# Designing a minibinder against thioredoxin

The target is thioredoxin from Chloroflexota.

Target sequence: MSEVNYVTKDKFKEDVLEAGTPILIDFTADWCGPCKMMAPVLAELAKEWEGKIKILKLDVDENKEIAARYGVMSIPTLMLFVNGEVAERLTGYKPKKKLIKKFREYIN

Starting binder sequence: DNEEIEEAIRIFKESKEKFEKATKEQARMWLESLFIAGMDDDDEEKYEKILKEYAKKLDELLKKGDNKKAFNFLVDVFIKFLQ

This is the structural model for those sequences.
């Protein structure tokens, strides 16, 4: 079963900006109840999207500089990086079907 | 569908203790996240007034120290808008 790993500021360039595949970042925090609601959905999608979109988590309290850089003002926020650029952004809890619909073009 | 929603509610209710320790700003983020769960991206103006009304209600409950009622209010918001 695929688990969604954390990325930190020290590895952000290597693991996100220089990645060869689209990277979906889940901006989250330990205190965030709605973020917890989305976690199992993202774990399912990480498995289904293996090889197409890689999903990582970023803790906004531990990485405030990155959250500020990308204008993350509310969590959860999903942000898709393609070739080091933000391609899509989605804020708030979303059920699985809406996440699939939002990111469909990057999978096929 | 109904199973995903029921599971989401169950997981959310497990966060009650974290909510009781949340700052006012964090609590407002919870509300916003749950409020827009069922809404389409282009409905921003339509829901802005309603969201402001719900934010005032949440603030009132938190100011009174009614954290349990505030949490239940968020559960009700989630159920109401996740259709």

All structures here are computer models, and their effects on binding are predictions that no experiment has tested.

## 1. Variant K18Y/Q26V/F78W

Q: What is the expected effect of the binder swaps K18Y/Q26V/F78W?

A: Binding is expected to weaken greatly, so the start remains the working design. In it, helix 1's K18 forms a salt bridge with target D30, helix 2's Q26 rests on target W31, and helix 4's F78 meets target M37 and Y93. Tyrosine drops the charge and tryptophan adds bulk, but the variant has no reliable placement to show which matters.

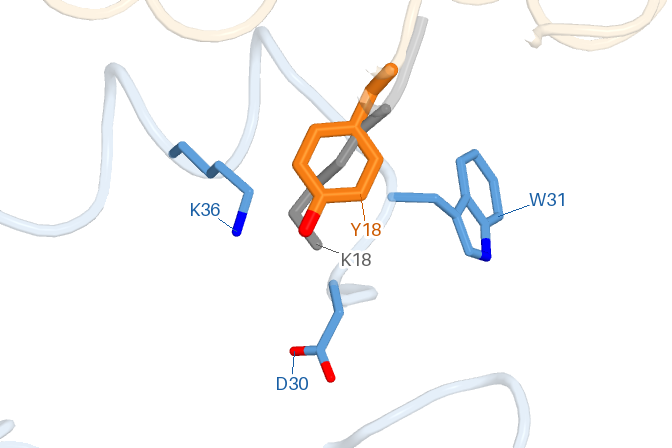
K18Y near target D30, W31 and K36, with the old side chain gray, the new one orange and target residues blue. Dashes in these pictures mark polar contacts in a single prediction; some don't hold up in repeat predictions, and the text doesn't count them.

## 2. Variant F12L/M39K

Q: How should F12L/M39K rank against the working design?

A: Far below it in predicted binding. The binder's F12, in helix 1, covers target G33, P34 and M37, while its loop residue M39 grazes target K94 and K98. A further lysine there might be repelled, but the modelled complex is too uncertain to confirm this.

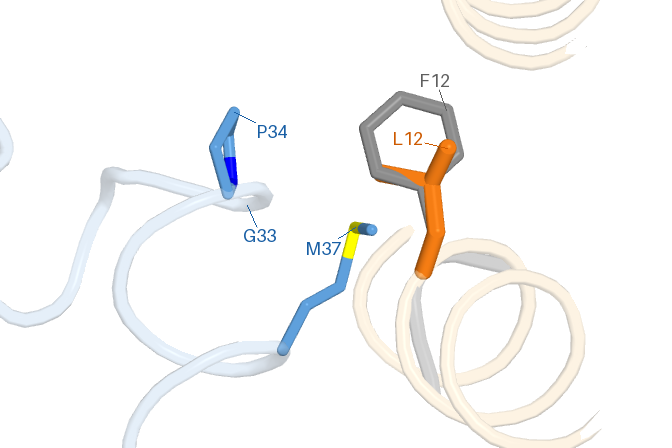
F12L beside target G33, P34 and M37.

## 3. Variant A8I/M29F

Q: Does binding go down with A8I/M29F?

A: Yes, predicted binding falls sharply, and no dependable arrangement emerges. Binder A8 in helix 1 fits against target M37 and Y93, and M29 in helix 2 against target W31 and S74. Either a branched isoleucine or a rigid ring could crowd its site.

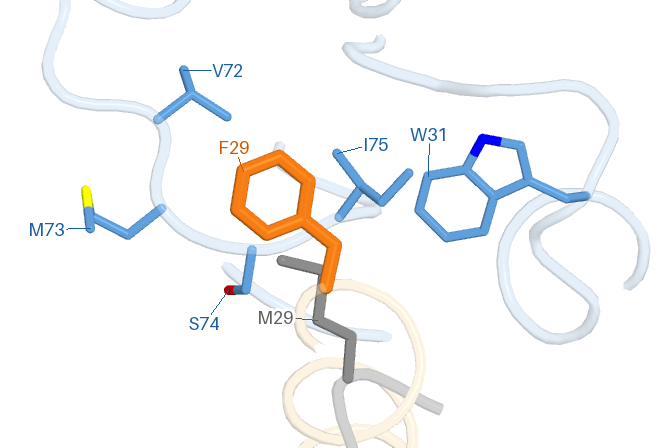
M29F with target W31 and V72 through I75.

## 4. Variant K18L/D41S

Q: What should K18L/D41S do to binding?

A: Little change is expected, and the working design stays. Binder L18 trades the salt bridge with target D30 for contact with target W31 and K36. In helix 3, S41 loses the aspartate's faint touch on target L90, and binder D40 lets go of target K98. The new nonpolar contact may offset the lost ion pairs.

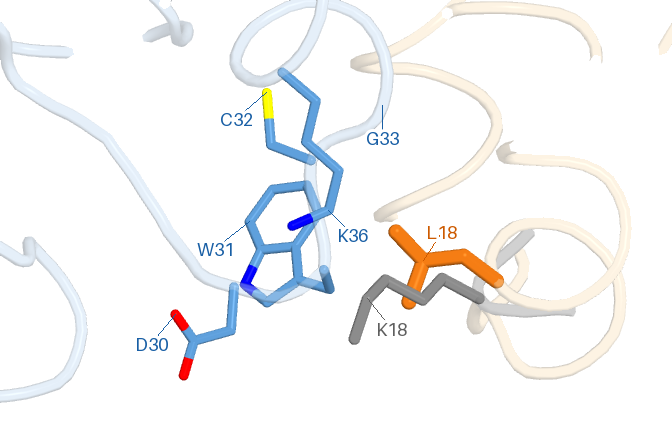
K18L among target D30, W31, G33 and K36.

## 5. Variant S33L/L82V

Q: Where does S33L/L82V rank?

A: Far below the working design, by prediction, with no trustworthy pose. Binder S33 in helix 2 nestles against target P34 and hydrogen-bonds to the backbone of target Y93 through both its backbone and its hydroxyl. Leucine may be too large for so close an approach. Valine also shortens helix 4's L82, which leans on target Y93.

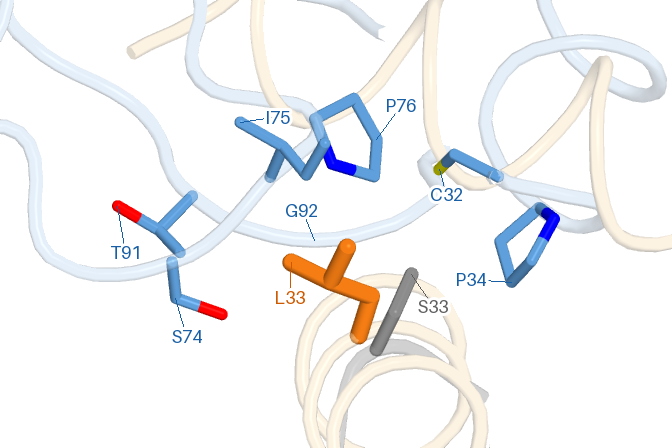
S33L laid onto the earlier design's pose, near target P34, I75, P76 and G92.

## 6. Variant Q26L/E32T

Q: Does Q26L/E32T lower binding?

A: Yes, the predicted drop is large. In the binder's helix 2, Q26 lies against target W31 and E32 just brushes target S74. The swaps remove an amide and a charge, but the model cannot place the variant reliably, and these modest contacts do not explain the drop.

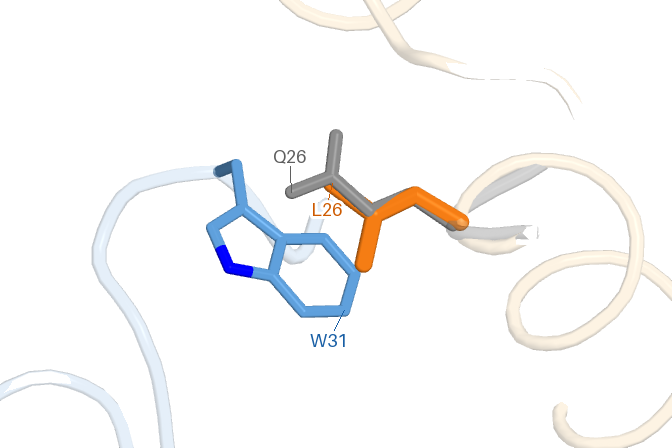
Q26L laid onto the earlier design's pose, beside target W31.

## 7. Variant D1G/D41W

Q: What effect is expected from D1G/D41W?

A: Much weaker predicted binding, with no settled docking. Binder D1, at the chain's tip, has no lasting target contact, and D41 only skims target L90. Losing two acids near a partly lysine-rich surface, or adding a large ring, might be responsible, though the contacts leave this open.

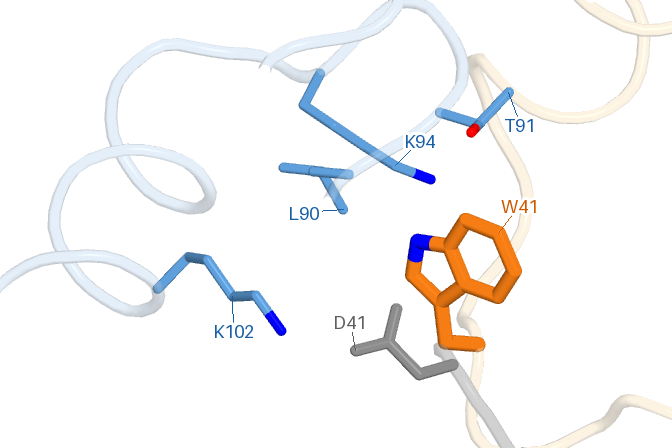
D41W near target L90, T91, K94 and K102.

## 8. Variant E7R/W30I

Q: How does E7R/W30I compare with the working design?

A: It ranks above it in predicted binding and becomes the working design. Binder position 7, in helix 1, has no stable contact before or after. In helix 2, I30 keeps contact with target W31, C32 and P34 but loses G33 and the tryptophan's hydrogen bond to the W31 backbone.

The binder shifts: its S15 gains target W31 and a hydrogen bond to the G33 backbone, and its Q26 bonds to target D61. Meanwhile binder E4 leaves target P95 and K96, and I11 leaves target P40. The new seating may explain the gain, but neither swap can be credited alone.

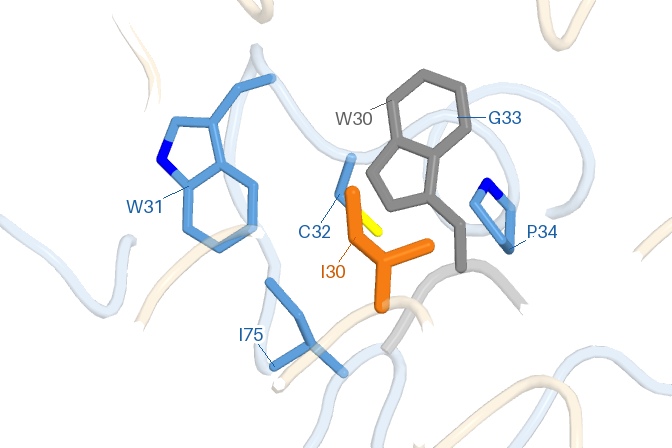
W30I against target W31, C32, G33, P34 and I75.

## 9. Variant K18Y/F19V/M29T

Q: Is binding reduced by K18Y/F19V/M29T?

A: Yes, predicted binding declines, so the swaps are dropped. Binder M29 spans target W31, M73, S74 and I75, whereas the shorter threonine reaches only W31. Y18 exchanges target D30 for G33 and K36 while keeping W31, and V19 loses a slight touch on W31.

The pose moves, giving binder E4 a salt bridge with target K98 but pulling binder F12 off target G33 and P34. Thinner coverage around position 29 may contribute.

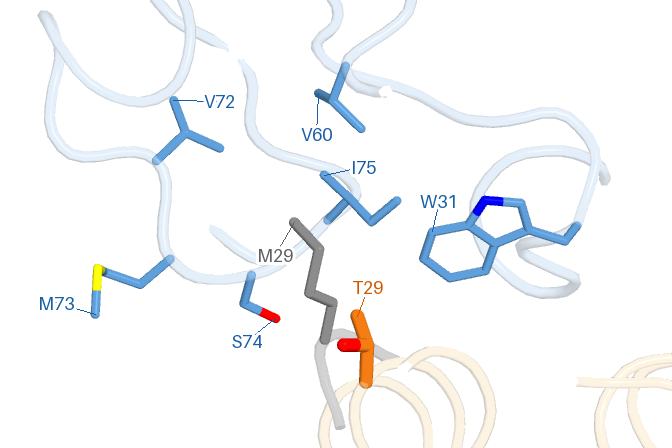
M29T with target W31, M73, S74 and I75.

## 10. Variant F12L/M29N/I30W

Q: What is the expected effect of F12L/M29N/I30W?

A: Binding is expected to strengthen greatly, and this becomes the working design. Binder N29 gives up target M73 but keeps W31, S74 and I75, adding a hydrogen bond to the I75 backbone. The restored W30 regains target G33 and its bond to the W31 backbone. L12 keeps only target M37.

The pose shifts again, returning binder E4 to target P95 and K96, while S15 loses its recent contacts and K18 stops leaning on target D30. Satisfying exposed target backbone groups plausibly helps, though no swap is isolated. F12L, also in variant 2, is evidently tolerable in this setting.

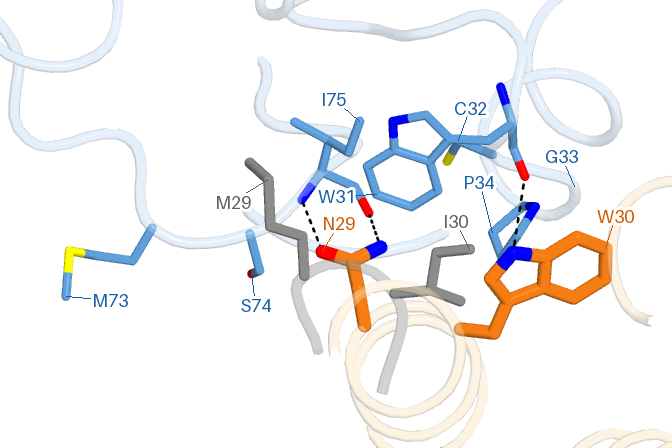
M29N/I30W beside target W31 through P34, S74 and I75.

## 11. Variant E4W/Q26S

Q: How should E4W/Q26S be ranked?

A: Far below the working design in predicted binding, without a credible placement. Binder E4, early in helix 1, lies along target P95 and K96 and accepts a hydrogen bond from the K96 backbone. Tryptophan's side chain cannot do that, and serine has less reach toward target W31 than Q26. Either loss could matter.

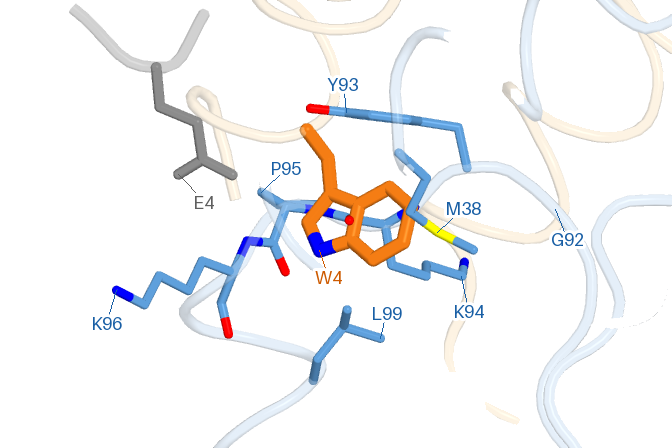
E4W laid onto the earlier design's pose, near target Y93, P95 and K96.

## 12. Variant S33V/I36E/M39W

Q: Does binding fall with S33V/I36E/M39W?

A: Yes, it is predicted to fall. Binder V33 keeps target P34 and gains P76 and G92, but both hydrogen bonds to target Y93 vanish. E36, in helix 2, loses target G92 and a backbone bond to K94, and merely grazes T91 and K94. W39 loses a backbone bond to target K98, and W30 slips off target C32. Larger side chains may be holding the backbones apart.

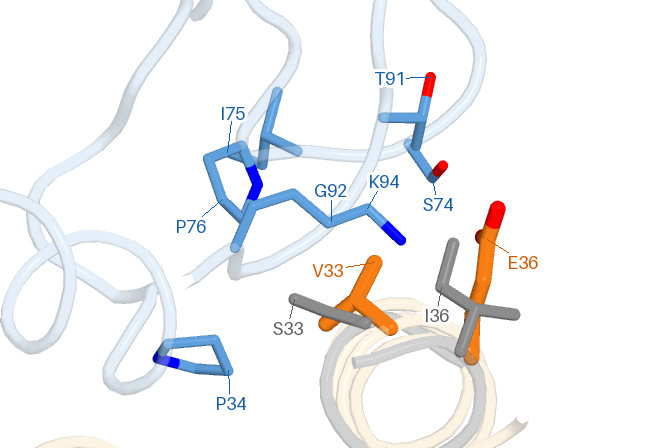
S33V/I36E among target P34, P76, T91, G92 and K94.

## 13. Variant A8Q/F78I

Q: What should A8Q/F78I do to binding?

A: It is expected to weaken it severely, leaving the pose uncertain. Binder A8 touches target Y93, and F78 covers target M37 and Y93. Glutamine brings polar bulk to this hydrophobic patch, while isoleucine removes an aromatic face. Both may suit it poorly.

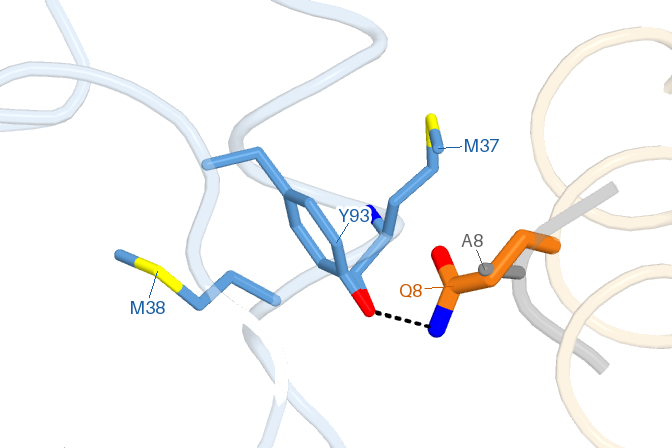
A8Q near target M37, M38 and Y93.

## 14. Variant E4F/K18E

Q: Where does E4F/K18E stand against the working design?

A: Far below it in predicted binding. Binder F4 touches target E44 and K96 but loses P95 and the bond to the K96 backbone. E18 swaps a bond to the target D30 backbone for a salt bridge with target K36. New contacts elsewhere, including binder L82 with target P95, do not compensate. As in variant 11, losing E4's hydrogen bond is a plausible but unisolated cause.

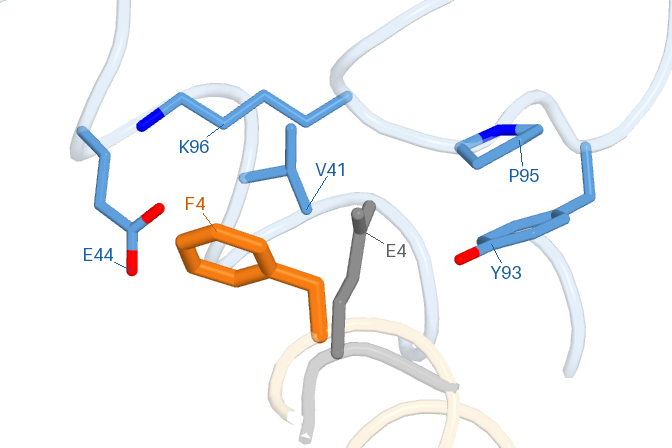
E4F with target V41, E44, P95 and K96.

## 15. Variant S15M/D43E

Q: Does S15M/D43E bring binding down?

A: No, predicted binding rises, and this becomes the working design. In helix 1, binder S15 hardly reaches target G33, while the longer methionine settles against G33 and K36. Position 43, in helix 3, has no lasting contact either way, and binder K18 loses its bond to the target D30 backbone. Filling the space beside the glycine is the likelier explanation, although D43E is not tested separately.

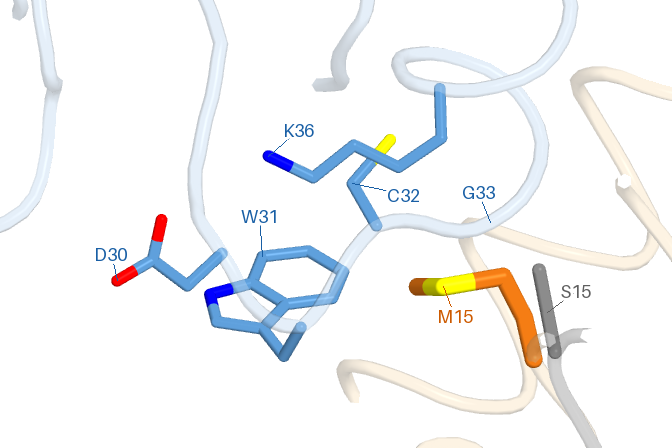
S15M beside target W31, G33 and K36.

## 16. Variant A37Q/G38R/D41F

Q: What effect is expected from A37Q/G38R/D41F?

A: Weaker predicted binding. In the binder's loop, Q37 only brushes target Y93 where alanine sat snugly, and R38 loses glycine's slight touch on target K98. F41 forfeits a salt bridge with target K102. Binder D40 also loses target K98, and M39 its backbone bond to target K94. A bulkier, less acidic segment probably matches these lysines poorly.

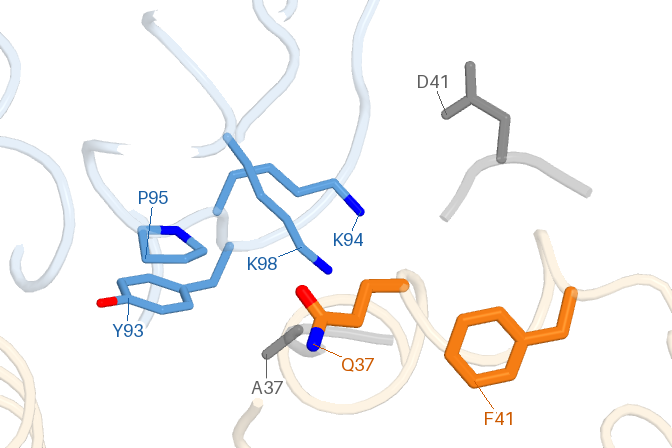
A37Q/D41F near target Y93, K94 and K98, with the old binder laid onto the new pose.

## 17. Variant I36A/D76K

Q: How should I36A/D76K rank?

A: About level in predicted binding, so the working design stays. Binder A36 loses target G92 but keeps its backbone bond to target K94. Position 76, in helix 4, remains out of steady contact. Binder N29 gains a hydrogen bond to target S74, while A8 leaves target Y93. The backbone at 36 seems to matter more than the isoleucine.

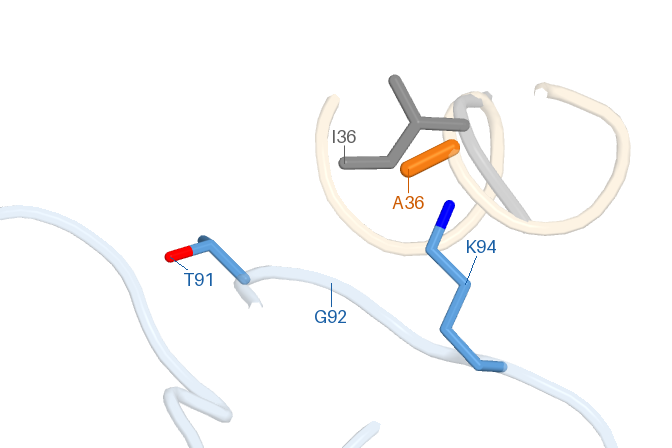
I36A next to target T91, G92 and K94.

## 18. Variant S33A/I36A

Q: Does binding drop with S33A/I36A?

A: No, it is predicted to stay about level, and the swaps are not kept. Binder A33 lacks the hydroxyl's bond but retains target P34 and the backbone pairing with Y93. A36 keeps target G92 and K94, A37 gains a backbone bond with target Y93, and A8 moves from target Y93 to M37. Alongside variants 5 and 12, this suggests that small size at 33 counts for more than the hydroxyl.

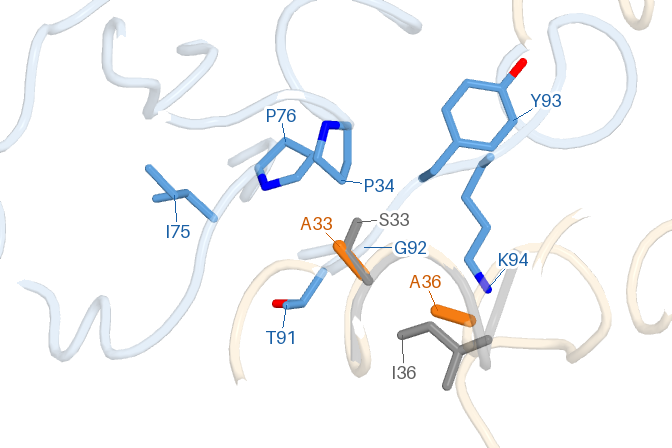
S33A/I36A among target P34, G92, Y93 and K94.

## 19. Variant I11V/L12E

Q: What is the expected effect of I11V/L12E?

A: A large predicted loss of binding, with no convincing complex. Binder I11, in helix 1, covers target K36, M37 and P40, and L12 adjoins M37. Valine shrinks that cover and glutamate puts a charge against methionine, so either may disrupt the patch.

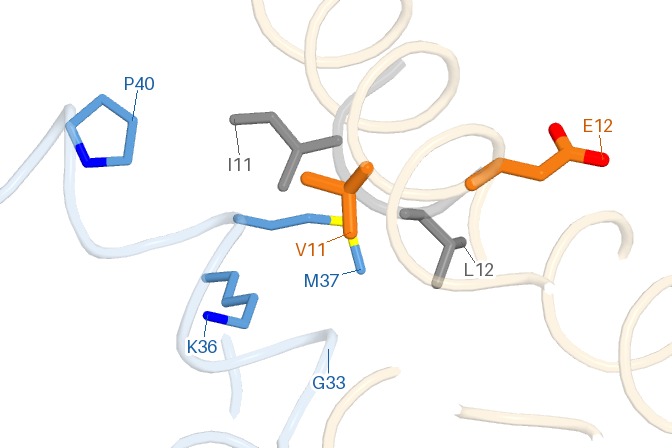
I11V/L12E near target G33, K36, M37 and P40.

## The final design

The best design overall is variant 15, which carries E7R/F12L/S15M/M29N/D43E relative to the start. Its predicted binding is far better than the start's, and its interface is modelled with confidence.

Final binder sequence: DNEEIERAIRILKEMKEKFEKATKEQARNWLESLFIAGMDDDEEEKYEKILKEYAKKLDELLKKGDNKKAFNFLVDVFIKFLQ

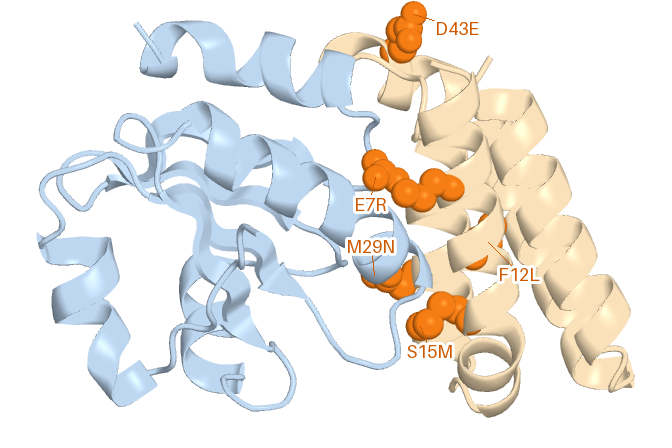
The whole final complex, with the target pale blue, the binder pale orange and side chains that differ from the start as orange spheres.

## What this target wants from a binder

The predictions favor nonpolar cover over the target's stretch from W31 to P40 and over Y93. Binder W30 lies across target W31 through P34, with Q26 beside W31 and M15 against G33 and K36. Binder I11, L12, L34 and F78 surround target M37, while small A8 and A37 meet target Y93 and L82 meets P95.

They also favor hydrogen bonds to the target's backbone: binder E4 to K96, N29 to I75 and W30 to W31. A small residue at binder 33, serine or alanine, appears to permit backbone pairing with target Y93. Position 36 bonds to target K94 as either isoleucine or alanine.

Complementary charges line the rim, where binder D40 and D41 pair with target K98 and K102, and R7 pairs with target E44 in the final model.

The predictions disfavor variants with aromatics at binder 4, larger residues at 8, 33 or 37, a charge at 12, replacements for F78, or a bulky ring at 41. Because swaps always come in groups, these are patterns across variants rather than proven effects of single residues.